The target is a DUF6894 domain-containing protein from Devosia oryzisoli. Its binding site combines a helix face with neighboring strands and loops, mixing hydrophobic side chains with polar and acidic ones.

Target sequence: MHCAAGTGKHAKMPTFYFSIHQADGSISDDLIGSDFGSAQQARDQATQALSEMAMDIRPERGVTRIEIRVRDATGREIARRSAQFDAEDFEVE

The binder is a 114-residue nanobody that starts as: QVQLVETGGGLVQPGGSLRLSCTASGFTSSIFLLTWYRQAPGKQRELVAVIWKSSGASNYTDSVRGRFTISRDNTKNMVYLQMNSLKPEDTAVYYCNVNFSSSWGQGTQVTVSS

All structures and outcomes here are model predictions, untested by experiment. Each candidate mutates the best design so far, called the reference. Numbering runs sequentially along each chain rather than by an antibody scheme, and residues belong to the binder unless marked as the target's.

## Candidate 1: positions 33 and 99

Q: Leu33 grazes target Ile20, and Asn99's backbone hydrogen-bonds to target Gln22. Would leucine 33 to glutamine plus asparagine 99 to histidine strengthen the grip?

A: No, the predicted grip weakens, and the starting design stays. No reliable pose emerges, so the cause is unclear.

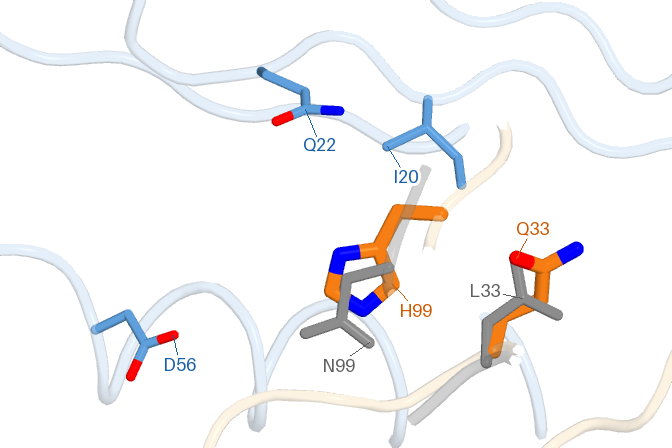
Leucine 33 to glutamine and asparagine 99 to histidine, with old side chains gray, new ones orange, and target Ile20, Gln22 and Asp56 blue. Throughout, dashed lines are the polar contacts of just the one model drawn; some don't hold up in repeat predictions, and the text doesn't count them.

## Candidate 2: three CDR2 positions

Q: Lys53 has no lasting contact, Ser55 hydrogen-bonds to target Gln45, and Ala57 rests on target Phe36. What do lysine 53 to serine, serine 55 to threonine and alanine 57 to serine do?

A: They enhance predicted binding, and all three enter the reference. Thr55 now lies against target Phe36, Ser57 skims target Asp35, and CDR1 rearranges its contacts. Threonine's methyl group may suit the aromatic ring, though no single mutation can take credit.

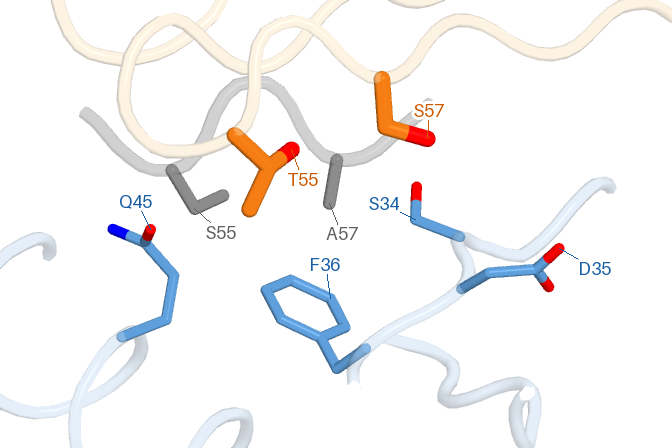
Serine 55 to threonine and alanine 57 to serine beside target Asp35, Phe36 and Gln45.

## Candidate 3: position 57

Q: Ser57 only brushes target Asp35. Does serine 57 to arginine weaken or strengthen binding?

A: It sharply weakens predicted binding, leaving no dependable pose. Despite the nearby negative charge, arginine may be too bulky here.

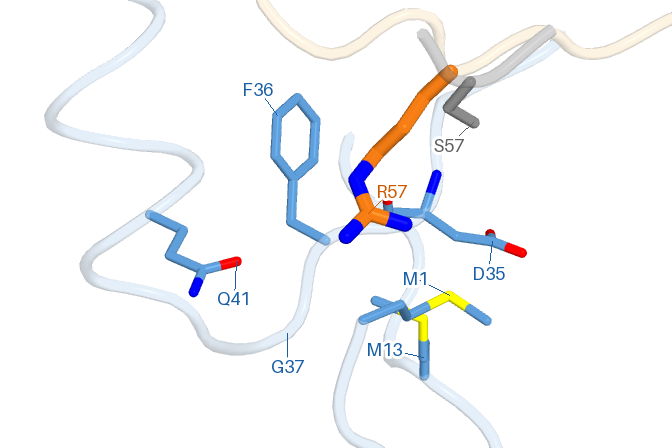
Serine 57 to arginine near target Met13, Asp35 and Phe36.

## Candidate 4: positions 29 and 100

Q: Ser29 touches target Glu52 and hydrogen-bonds to target Asp56, while Phe100 sits against target Ile20 and Met53. Is serine 29 to phenylalanine with phenylalanine 100 to tyrosine worth making for tighter binding?

A: No, it is predicted to bind far worse. Phe29 meets target Asp56 without the hydrogen bonds, and Tyr100 trades target Met53 for target Ser28. Covering an acidic group with a nonpolar ring is a plausible cost.

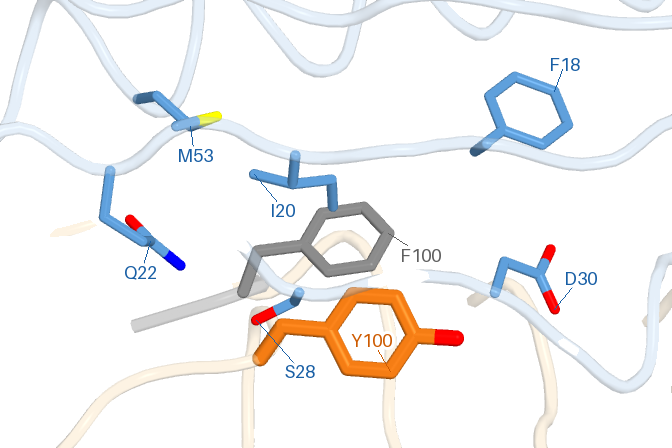
Phenylalanine 100 to tyrosine among target Ile20, Gln22, Ser28 and Met53.

## Candidate 5: position 102

Q: Ser102 in CDR3 just reaches target Gln22. Which way does binding move with serine 102 to aspartate?

A: Predicted binding stays about flat, so serine remains. Asp102 sits more firmly against target Gln22 but approaches target Asp24, and charge repulsion may cancel the gain.

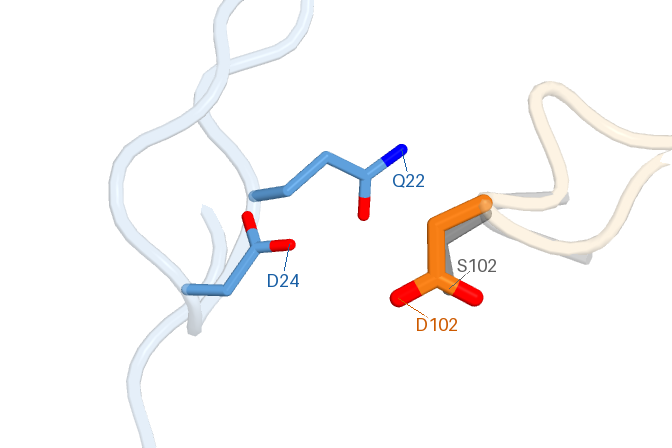
Serine 102 to aspartate beside target Gln22 and Asp24.

## Candidate 6: positions 27, 50 and 55

Q: Phe27 grazes target Asp56, Val50 skims the target's Ile32–Ser34 loop, and Thr55 leans on target Phe36. With phenylalanine 27 to tryptophan, valine 50 to threonine and threonine 55 to leucine, does the binder hold on differently?

A: Yes, its predicted hold is much poorer. Without a trustworthy pose, the contacts cannot say why.

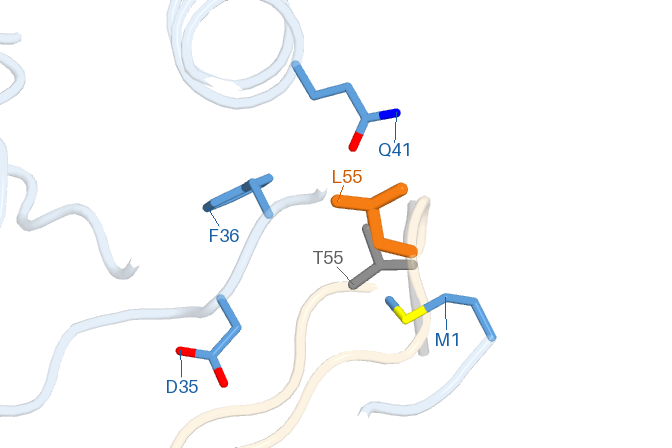
Threonine 55 to leucine near target Asp35, Phe36 and Gln41.

## Candidate 7: positions 27, 55 and 100

Q: Phe27 brushes target Asp56, Thr55 meets target Phe36, and Phe100 contacts target Ile20 and Met53. Would phenylalanine 27 to glutamate, threonine 55 to isoleucine and phenylalanine 100 to tryptophan tighten the grip?

A: No, modelled binding stays roughly level, and the reference stands. Ile55 keeps its contact and Trp100 additionally reaches target Phe18, but Thr28 loses a backbone hydrogen bond. Glu27 grazes target Asp56 and Arg58. Gains and losses may balance.

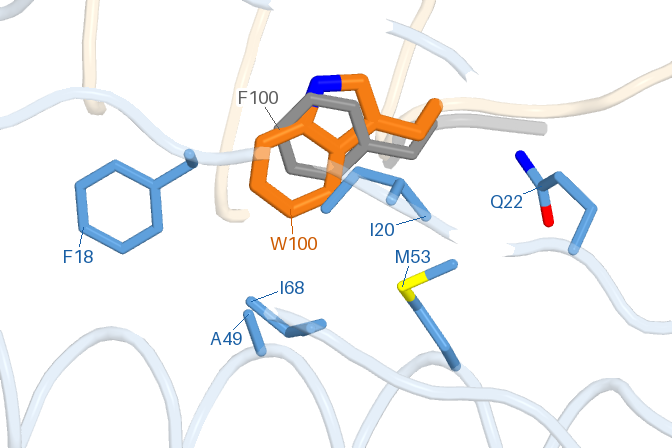
Phenylalanine 100 to tryptophan among target Phe18, Ile20 and Met53.

## Candidate 8: positions 59 and 100

Q: Asn59 touches target Ile32 and hydrogen-bonds to target Gly33's backbone. Phe100 lies on target Ile20 and Met53, with a backbone hydrogen bond to target Gln22. What do asparagine 59 to serine and phenylalanine 100 to tyrosine do?

A: They improve computed binding, and both carry forward. Ser59 keeps just the hydrogen bond and Tyr100 keeps the same partners, so the contacts do not explain the gain. Tyrosine's acceptance here points to Phe29 as the likelier problem in candidate 4.

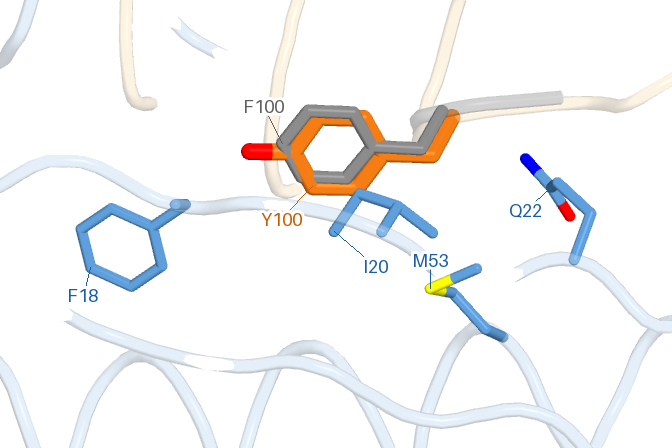
Phenylalanine 100 to tyrosine beside target Phe18, Ile20, Gln22 and Met53.

## Candidate 9: positions 32 and 57

Q: Phe32 presses on the target helix at Ala49, Glu52 and Met53, and Ser57 skims target Asp35. Do phenylalanine 32 to tyrosine and serine 57 to proline weaken or strengthen binding?

A: They greatly weaken predicted binding, and the pose becomes uncertain. A buried hydroxyl or a proline-distorted CDR2 could be responsible.

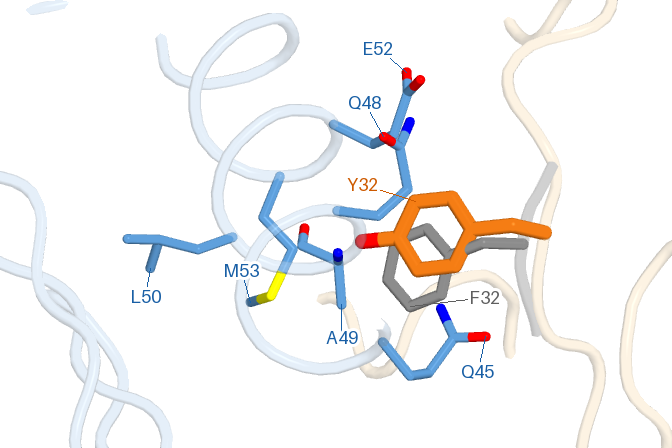
Phenylalanine 32 to tyrosine, overlaid on the reference pose, near target Ala49, Glu52 and Met53.

## Candidate 10: position 52

Q: Trp52 in CDR2 nestles against target Phe18, Phe36 and Gln45 and hydrogen-bonds to target Ser34. Is tryptophan 52 to threonine worth synthesizing?

A: No, expected binding is far worse, with no convincing pose. Threonine is probably too small to replace a broad ring that offers both aromatic packing and a hydrogen bond.

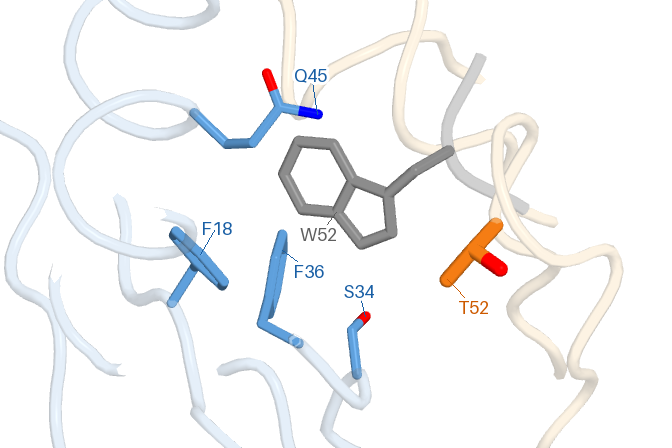
Tryptophan 52 to threonine among target Phe18, Ser34, Phe36 and Gln45.

## Candidate 11: positions 50 and 57

Q: Val50 lightly touches target Ile32 and Ser34, as Ser57 does target Asp35. Where does binding go with valine 50 to threonine and serine 57 to arginine?

A: Steeply downward in the prediction. Thr50 keeps its faint contacts, Arg57 merely grazes target Met13 and Asp35, and Tyr100 loses target Met53. Arginine, already harmful alone, is the likelier cause.

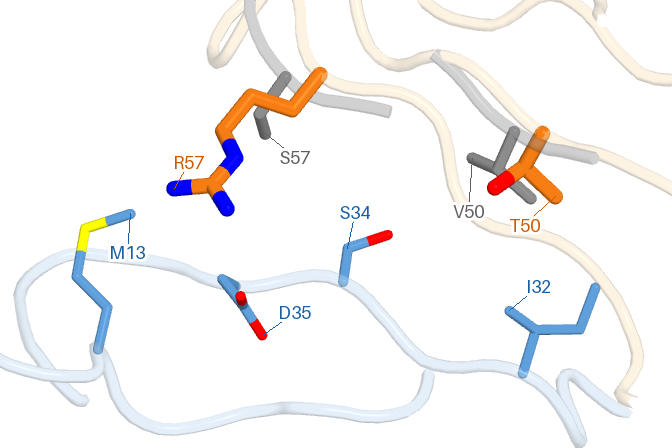
Valine 50 to threonine and serine 57 to arginine near target Met13, Ile32, Ser34 and Asp35.

## Candidate 12: positions 54 and 100

Q: Ser54 hydrogen-bonds to target Gln45, and Tyr100 covers target Ile20 and Met53. Does the hold change with serine 54 to alanine and tyrosine 100 to aspartate?

A: Yes, the modelled hold is far weaker, with no reliable pose. Alanine lacks the bonding hydroxyl, and aspartate brings charge to a hydrophobic patch. Either could hurt.

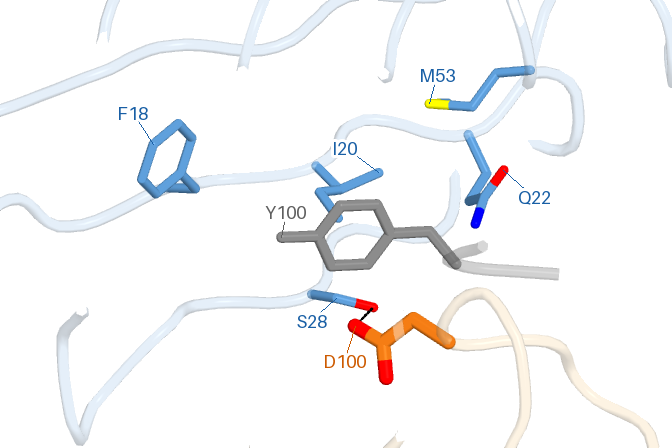
Tyrosine 100 to aspartate near target Ile20, Gln22 and Met53.

## Candidate 13: position 100

Q: Tyr100 spans target Ile20 and Met53 while its backbone bonds to target Gln22. Would tyrosine 100 to threonine strengthen the grip?

A: No, the predicted grip weakens. Thr100 adds a side-chain hydrogen bond to target Gln22 and keeps target Ile20, but loses target Met53. The ring's reach apparently matters more than the extra bond.

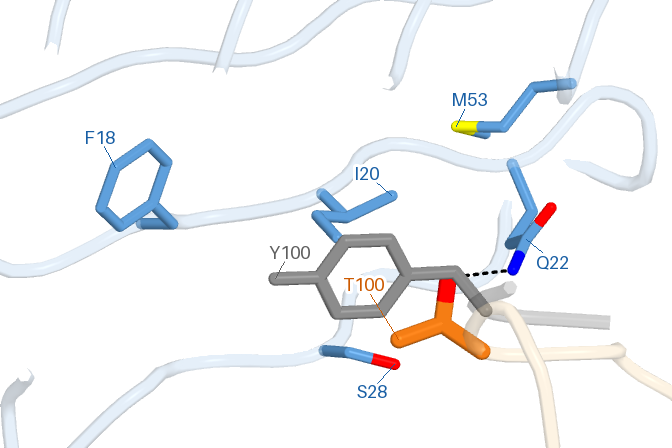
Tyrosine 100 to threonine beside target Ile20, Gln22 and Met53.

## Candidate 14: positions 27, 50 and 57

Q: Phe27 grazes target Asp56, Val50 target Ile32 and Ser34, and Ser57 target Asp35. What follows from phenylalanine 27 to tyrosine, valine 50 to proline and serine 57 to threonine?

A: Predicted binding is badly impaired. Tyr27 has no stable contact, Pro50 keeps valine's light ones, and Thr57 gains packing and a hydrogen bond with target Asp35. These contacts do not explain the drop, though proline may disrupt the binder's own strand.

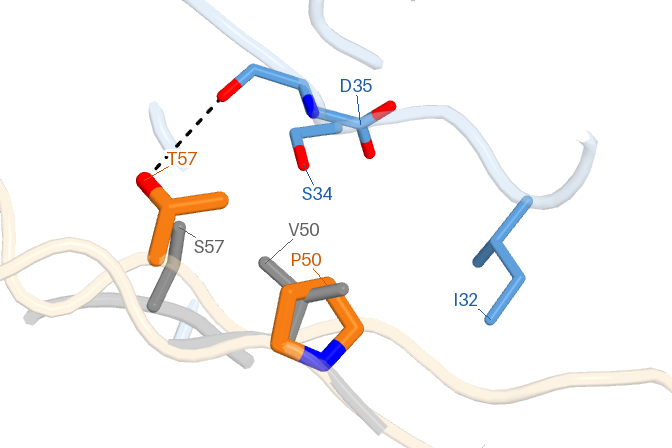
Valine 50 to proline and serine 57 to threonine beside target Ile32, Ser34 and Asp35.

## Candidate 15: positions 29, 57 and 59

Q: Ser29 hydrogen-bonds to target Asp56 and Ser59 to target Gly33, while Ser57 brushes target Asp35. Do serine 29 to lysine, serine 57 to tyrosine and serine 59 to alanine weaken or strengthen binding?

A: They severely weaken computed binding, leaving the pose unresolved. Lost hydrogen bonds and added bulk are both plausible causes.

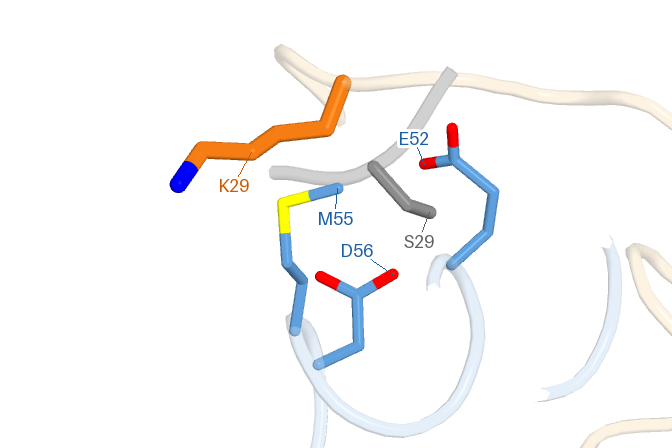
Serine 29 to lysine, overlaid on the reference pose, near target Glu52, Met55 and Asp56.

## Candidate 16: positions 29 and 100

Q: Ser29 touches target Glu52 and bonds to target Asp56, and Tyr100 rests on target Ile20 and Met53. Is serine 29 to asparagine with tyrosine 100 to phenylalanine worth making?

A: No, it is expected to bind far worse. Phe100 keeps the same partners, but Asn29 leaves target Asp56 for target Glu52 and Met55, and Ser30 loses its backbone bond to target Glu52. The larger residue at 29 may unsettle CDR1.

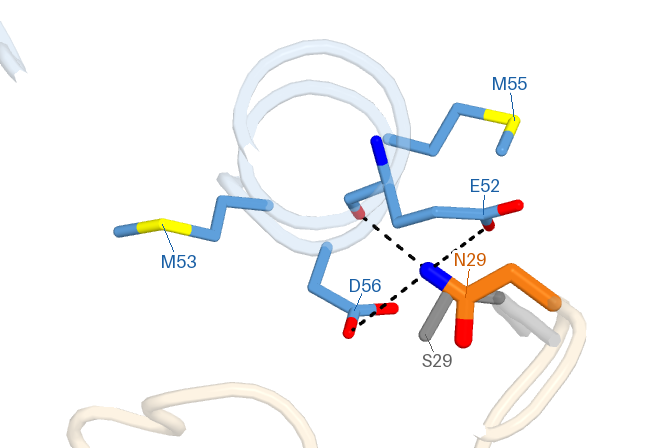
Serine 29 to asparagine beside target Glu52, Met55 and Asp56.

## Candidate 17: position 32

Q: Phe32 in CDR1 lies against target Ala49, Glu52 and Met53. Which direction does binding move with phenylalanine 32 to isoleucine?

A: Upward in the prediction, making this the new reference. Ile32 contacts target Gln48, Ala49 and Glu52. Val2 forms a backbone bond to target Asp56 as Thr28 and Ser29 lose theirs, and Ser29 bonds to target Glu52. The smaller, branched side chain may let the loop settle better against the helix.

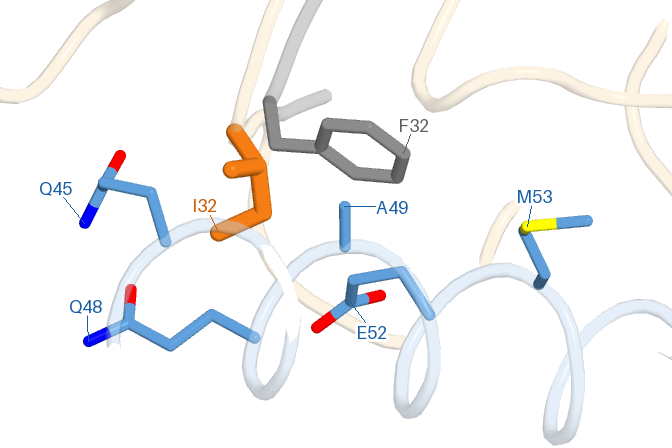
Phenylalanine 32 to isoleucine among target Gln48, Ala49, Glu52 and Met53.

## Candidate 18: positions 54 and 101

Q: Ser54 hydrogen-bonds to target Gln45, and Ser101 to target Asp56. With serine 54 to threonine and serine 101 to asparagine, does the binder hold on differently?

A: Yes, its predicted hold is much looser. Thr54 keeps its bond, but Asn101 only skims target Gln22 and Asp56. The pose shifts, and Val2 and Ser29 lose hydrogen bonds, perhaps because Ser101 helps anchor that arrangement.

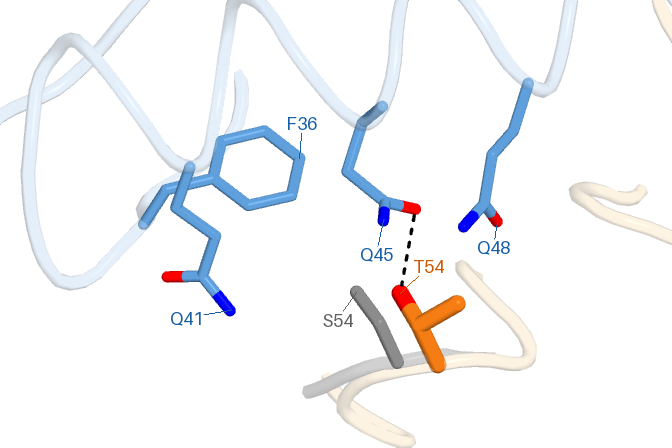
Serine 54 to threonine near target Phe36, Gln41, Gln45 and Gln48.

## Candidate 19: positions 54 and 101 again

Q: The same serines bond to target Gln45 and Asp56. Would serine 54 to aspartate with serine 101 to valine strengthen the grip?

A: No, the modelled grip weakens greatly. Asp54 still bonds to target Gln45, but Val101 makes no lasting contact, CDR1 rearranges, and Thr55 leaves target Phe36. Losing Ser101's bond is again a suspect, though it is never tested alone.

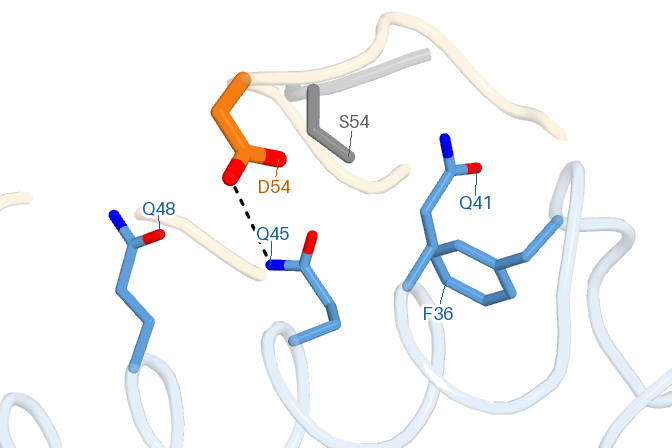
Serine 54 to aspartate near target Phe36, Gln41, Gln45 and Gln48.

## What this target wants

The best design is candidate 17, predicted to bind far better than the start. It carries Ile32, Ser53, Thr55, Ser57, Ser59 and Tyr100.

Final sequence: QVQLVETGGGLVQPGGSLRLSCTASGFTSSIILLTWYRQAPGKQRELVAVIWSSTGSSSYTDSVRGRFTISRDNTKNMVYLQMNSLKPEDTAVYYCNVNYSSSWGQGTQVTVSS

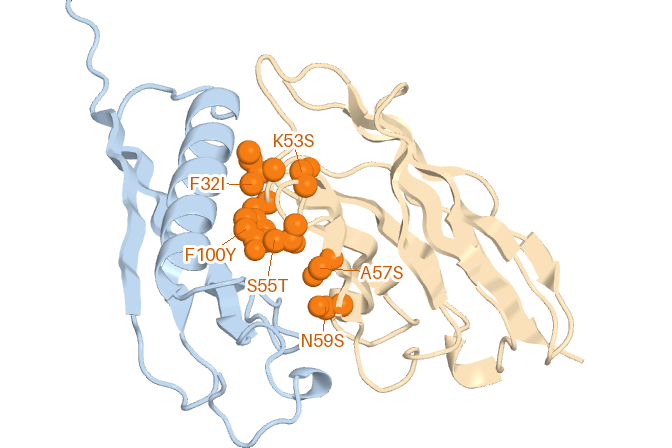
The final complex, with the target pale blue, the binder pale orange, and side chains that differ from the start as orange spheres.

The predictions favor two aromatic anchors: Trp52 against target Phe18 and Phe36, and a ring at 100, here tyrosine, against target Ile20, Ala49, Met53 and Ile68. On the target helix, they prefer isoleucine to phenylalanine at binder position 32.

Around those anchors, they favor small polar residues. Ser29, Ser54, Ser59 and Ser101 hydrogen-bond to target Glu52, Gln45, Gly33 and Asp56 respectively, while Thr55 rests on target Phe36. That evidence comes from combined mutations, so it is less certain.

The predictions argue most directly against shrinking either anchor or placing arginine at 57. More tentatively, they discourage larger residues at 29, 57 and 101, and proline in CDR2.